# Editing a minibinder against XkdT

The target is the phage-like element PBSX protein XkdT from Eubacteriales.

Target sequence: MSKWIGYLPDFYAASPQIAALQGALEQQTEALWTAENGLIDQLDVNKATWGLSCWEASLGLDVDVSRPDAYRRTRILSKLRGQGTTTVAMIQNVAESFYNGQVAVEEQPEAYRFDIRFLSSIGVPPNLDDLSAALEEIKPAHLAYDYIILYRTWGELEEKTWGELESRTWDEILGGEL

Starting binder: SHELEKLGELMVRVALKYGVSERTAKIRARVLVPFIEEVAKGDPEKEKRIIREMREILERIGQ

This is the structural model for those sequences.
């Protein structure tokens, strides 16, 4: 576990006001509970959905509903408490949201960097430029990062004919669907 | 409205008591207004009901 990530406050892990609001709602009728519980959920950035635009506007952030909810939430949280408080879990959630696949974030604190490993497909993910722009906004400023891309091995390529490979670019051969 | 402004002020006071930062408390109270308006769907009686229930809850948890 990284000590710099473990140092971050548990601001959203312990939202006692929100927990108290939801506990008080349990004493109300079921119909009223459903309406107000939906509202209370939006007051928790980690649960917010339709309320994200209001959070973004209140913080002076551009509102882009086409972006993944995980990115929007992380951006809001970063604005509320500072970019240095972004956790490994938040980075992983954002990356998975852009990638639509499983991601592992691997810290290298002595090198002042972390690696983002894509686990669900071979080759460069199609949304990588968008993810890079998002990461530059939310990551701790003192850390660098790199992507780790899964490529085919020579063993996997040995079974292909020259005809099958001649119509492909190097990107397709190394990371595309053959 | 005046009632929504009073509710927002109460929400900030309660949030501070729960250890929420002043910045977060104020922004959370600010987003509460459009959230109530969205849930109420333009129904002024539903809006008044939501404001009343939220005030009662906030007063209870703020003691």

All structures and binding outcomes here are computed predictions, not measurements.

## 1. R28Q

R28, on binder helix 2, hydrogen-bonds to target Q17 and lies against I18 and W55. With glutamine here, computed binding goes up.

Q28 hydrogen-bonds to target Y12 instead, and the binder shifts. Its R23, F35 and K46 gain contacts with target L80, W55 and W33, respectively, while its M11 and M54 lose theirs with L43 and I40. A shorter, neutral side chain may suit this partly nonpolar spot better. R28Q enters the parent sequence.

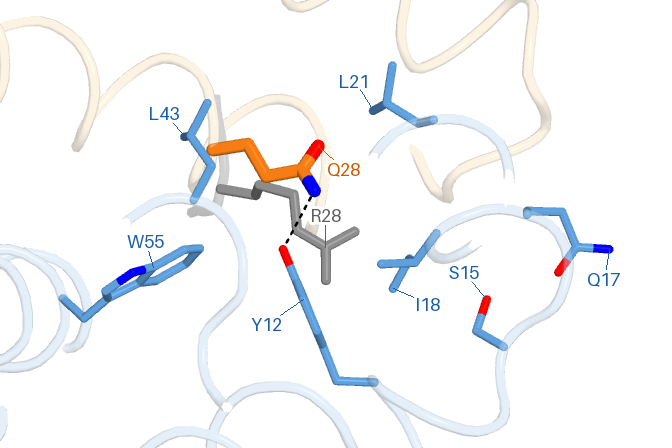
R28Q near target Y12, Q17, I18 and W55, with the old side chain gray, the new one orange and target residues blue. Each close-up shows one of several predicted models, with close polar atoms joined by dashes; the text goes by what most predictions agree on, which may be fewer bonds.

## 2. V20L, T24M, R60Q

Binder loop residue V20 rests on target Q17 and I18, T24 on helix 2 grazes F11, I18 and L80, and R60 on helix 3 hydrogen-bonds to target Q28. Computed binding goes down.

L20 adds target L21 and M24 meets Y12 and L80, but Q60 only brushes target Q28, and binder E53 loses a hydrogen bond to T34. The lost bonds may outweigh the added packing. The parent sequence stays.

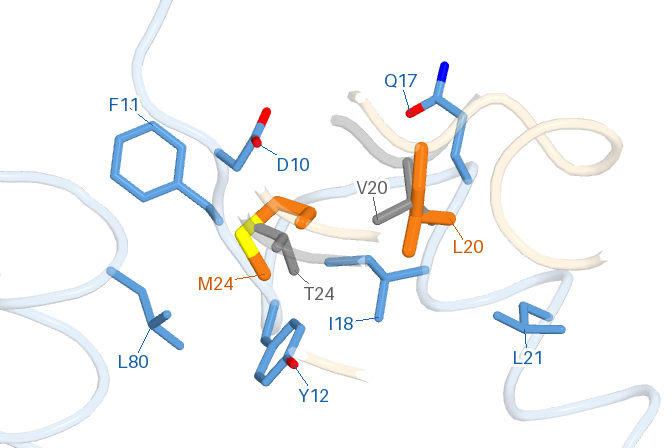
V20L and T24M with target Y12, Q17, I18, L21 and L80.

## 3. I27T

On binder helix 2, I27 sits against target W55, L59 and L80. Threonine leaves computed binding about the same.

T27 touches the same residues, suggesting that this nonpolar patch tolerates a smaller branched side chain. The edit is not kept.

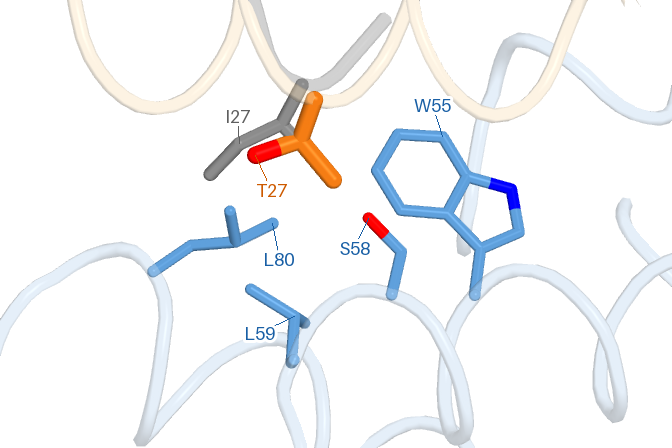
I27T beside target W55, L59 and L80.

## 4. V20A, T24M, R60E

In the parent sequence, V20 contacts target Q17 and I18, T24 skims F11, I18 and L80, and R60 bonds to target Q28. This mutant's computed binding goes down sharply.

Neither A20 nor E60 holds a steady contact, M24 only grazes target L80, and binder E53 loses contacts with A31 and T34. Losing both loop packing and the arginine's bond probably hurts, though the effects cannot be separated. The mutant is dropped.

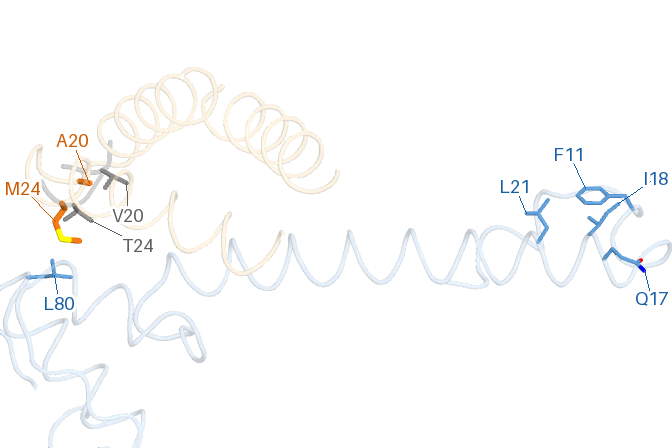
V20A and T24M near target F11, Q17, I18 and L80.

## 5. P34W, K46Q, E53M

Binder P34, on helix 2, touches target C54. On helix 3, K46 leans on target W33, while E53 contacts A31 and hydrogen-bonds to the backbone of W33 and T34 and to the T34 side chain. Computed binding goes far down.

No reliable bound arrangement emerges. Methionine cannot reproduce the glutamate's hydrogen bonds, which is one plausible cause, and the bulky tryptophan is another. None of the edits is kept.

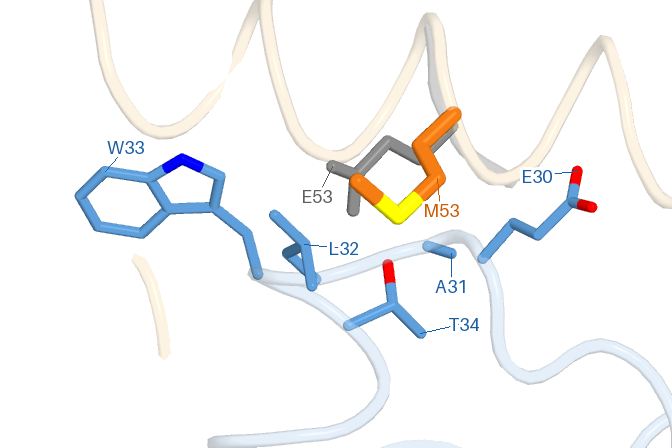
E53M overlaid on the parent's pose, near target A31, W33 and T34.

## 6. E38K

E38, on binder helix 2, lies along target W50. After the charge reversal, computed binding is essentially unchanged.

K38 keeps target W50 and adds C54, so the contact probably depends more on the side chain's carbon stem than on its charge. The parent sequence retains E38.

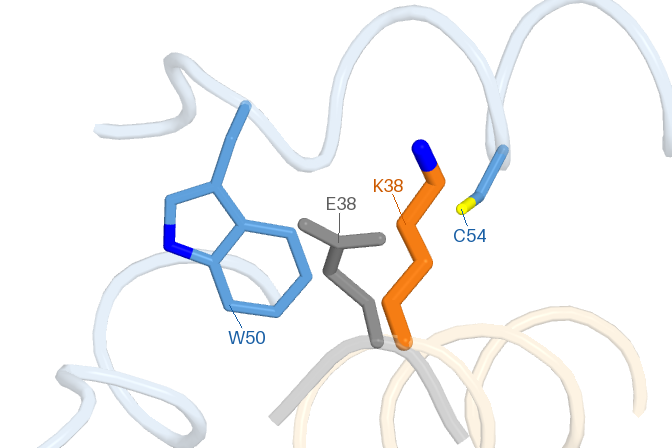
E38K beside target W50 and C54.

## 7. Y18L

Y18, on binder helix 1, covers target A20, L21 and A24. This single edit sends computed binding steeply down.

L18 makes no lasting target contact, and binder R23 and E53 lose their packing against L80 and A31. The aromatic ring likely spans this alanine-rich surface in a way that leucine cannot. Y18 stays.

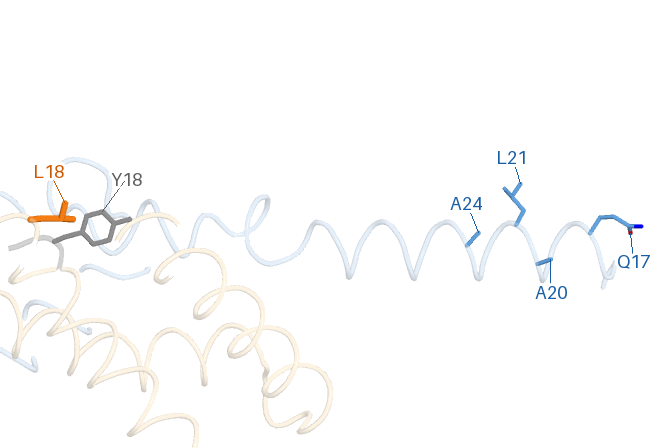
Y18L facing target A20, L21 and A24.

## 8. P34L, F35L, I50V

On binder helix 2, P34 touches target C54, and F35 sits among L39, Q42, L43, W50, G51, C54 and W55. Binder I50, on helix 3, grazes target W33, T34 and L39. Computed binding goes up.

L34 keeps target C54, L35 occupies the same pocket without reaching G51 or W55, and V50 remains marginal. Binder V31 gains contact with C54. Removing proline may steady helix 2, and leucine may fit the pocket more comfortably, but no edit can be credited alone. All three join R28Q in the parent sequence.

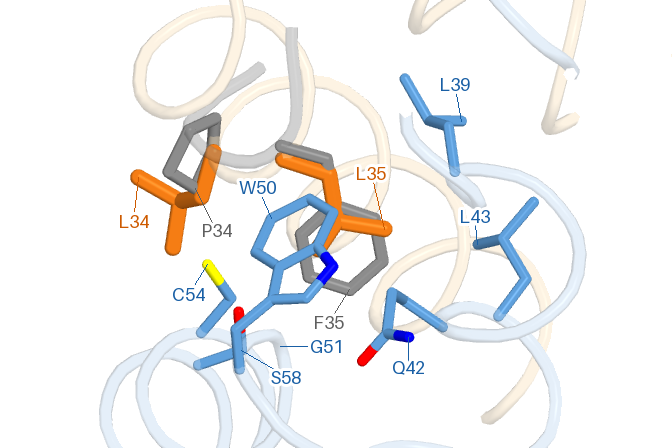
F35L and P34L among target L39, Q42, L43, W50 and C54.

## 9. M11Q, A15E, R30D

M11 and A15, on binder helix 1, lightly touch target L21, and R30 on helix 2 rests on S58. With these edits, computed binding goes down.

Q11 has no steady contact, E15 lies against target L21, and D30 hydrogen-bonds to S58. Binder Q28 loses its bond to Y12, while Y18 and I27 lose A24 and W55, respectively. A charge against nonpolar L21 may unsettle these neighboring contacts. The mutant is set aside.

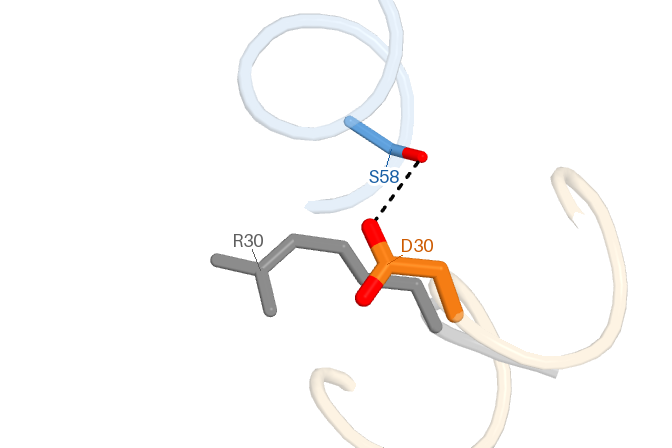
R30D next to target S58.

## 10. L35F, I36F, V50S

Binder L35 fills the pocket of target L39, Q42, L43, W50 and C54. Its neighbor I36 brushes L39, and V50 brushes W33 and L39. Computed binding goes down by a wide margin.

The mutant cannot be placed with confidence. Earlier designs accommodate F35, so a second adjacent ring or the polar serine seems a likelier cause, perhaps by disturbing the binder's own fold. The parent sequence stands.

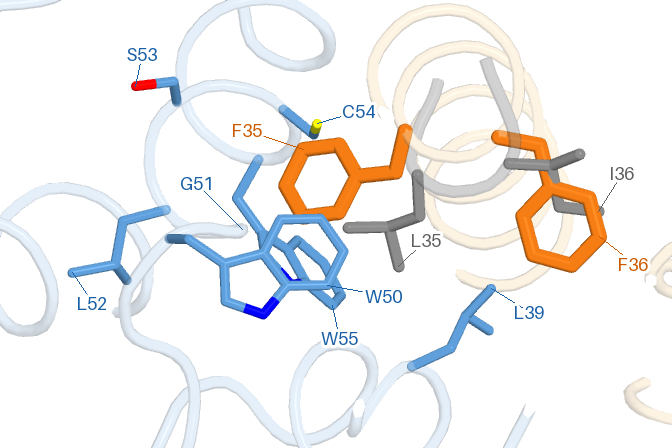
L35F and I36F superimposed on the parent's pose, near target L39, W50, C54 and W55.

## 11. V20I

V20, in the binder loop, contacts target Q17 and I18. Computed binding holds roughly level with isoleucine.

I20 also reaches target L21, but binder Y18 loses A24, and the two changes may cancel. V20 is retained.

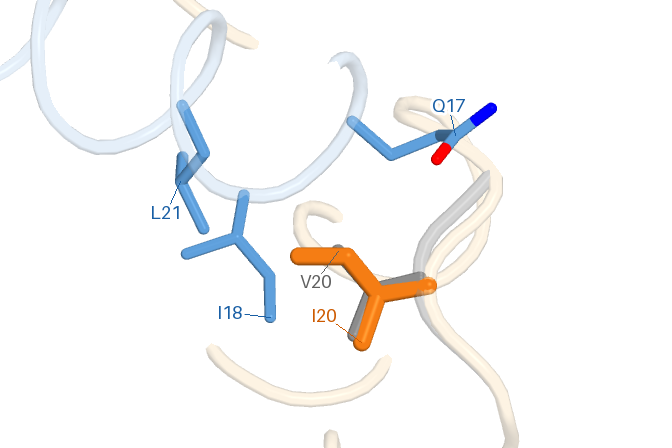
V20I with target Q17, I18 and L21.

## 12. V31R, L34M, L35F

Along binder helix 2, V31 touches target C54 and W55, L34 touches C54, and L35 occupies the adjoining pocket. Computed binding goes down heavily.

The bound position is too uncertain to assign contacts. A long, charged arginine facing nonpolar C54 and W55 is a reasonable suspect, although it is not tested alone. The edits are discarded.

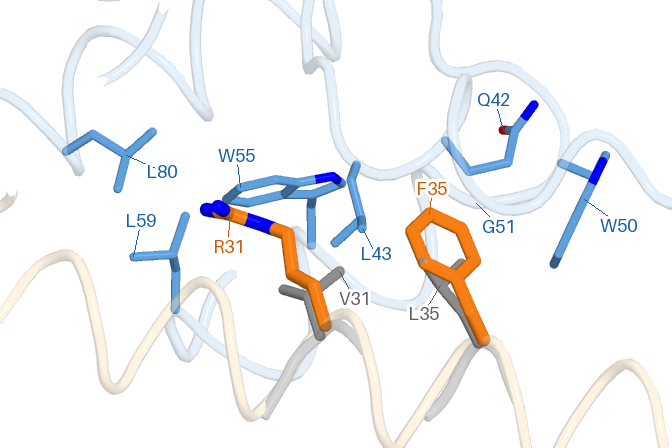
L35F and V31R laid onto the parent's pose, near target L43, W50, W55 and L59.

## 13. V31M, V39W, V50S

Binder V31 contacts target C54 and W55, V39 further along helix 2 contacts N37 and W50, and V50 skims W33 and L39. Here computed binding goes down.

M31 keeps its partners, W39 meets target L39 and W50, and S50 has no steady contact. Binder R23 loses its hydrogen bonds to the backbone of K79 and L80, and I27 loses L59. The larger side chains may lever the start of helix 2 away. The parent sequence is unchanged.

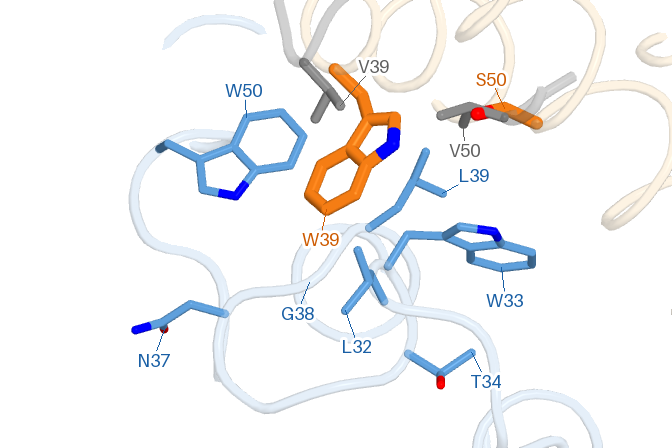
V39W and V50S near target W33, N37, L39 and W50.

## 14. L35K

Binder L35 is surrounded by target L39, Q42, L43, W50 and C54. Lysine takes computed binding far down.

No dependable pose is found, probably because burying a charge in this largely hydrophobic pocket is costly. L35 stays.

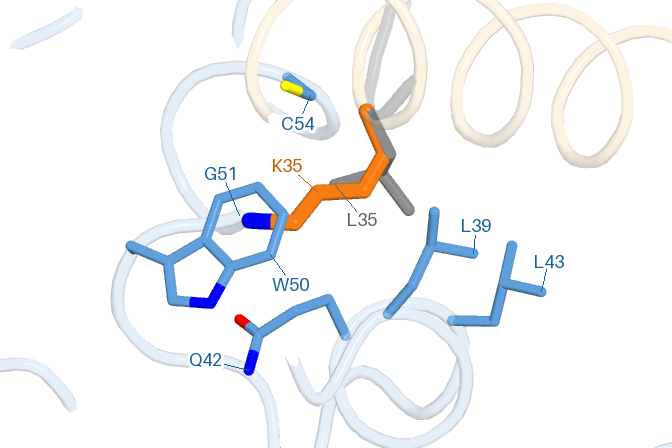
L35K placed on the parent's pose among target L39, Q42, L43, W50 and C54.

## 15. L58F

L58, on binder helix 3, only just reaches target L25. Computed binding shows no clear change.

F58 makes fuller contact with L25, but that extra packing apparently contributes little. The edit is not carried forward.

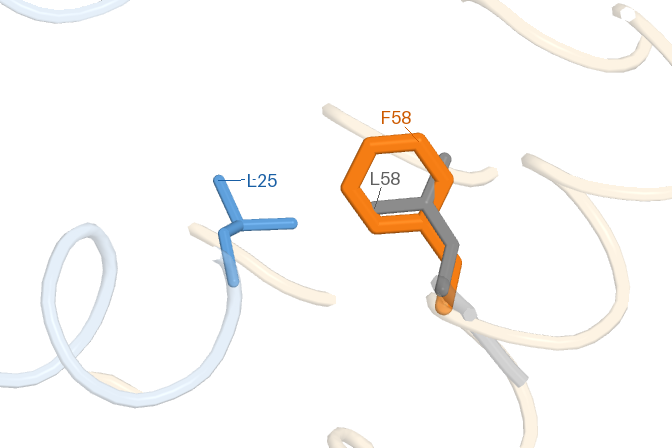
L58F beside target L25.

## The final design and what XkdT wants

The best design is mutant 8, carrying R28Q, P34L, F35L and I50V. Its computed binding is far above that of the start, and its interface is predicted with confidence.

Final binder: SHELEKLGELMVRVALKYGVSERTAKIQARVLVLLIEEVAKGDPEKEKRVIREMREILERIGQ

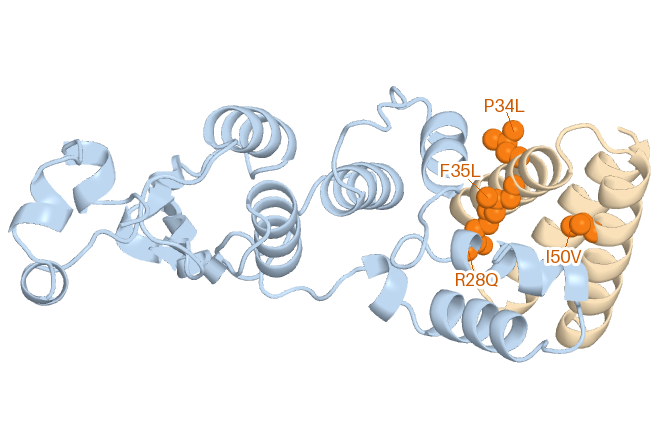
The final complex, with the target pale blue, the binder pale orange and side chains that differ from the start as orange spheres.

The predictions favor a helix 2 with medium-sized nonpolar side chains: L35 in the pocket of target L39, Q42, L43, W50 and C54, V31 against C54 and W55, and L34 on C54. Binder I27 covers target W55, L59 and L80, where threonine also serves. At binder position 28, a glutamine bonded to target Y12 is preferred to arginine.

Elsewhere, they favor the binder's aromatic Y18 over target A20, L21 and A24, and valine or isoleucine at position 20. They also favor keeping the hydrogen bonds from binder R23 to the K79 and L80 backbone, E53 to T34, and R60 to target Q28, although that evidence comes from combined edits.

The clearest things to avoid in the binder are lysine at 35 and leucine at 18. Combined edits also caution against charge at 15 or 31, extra bulk at 31, 36 or 39, and serine at 50. Added contact at 20, 38 or 58 brings no predicted gain by itself.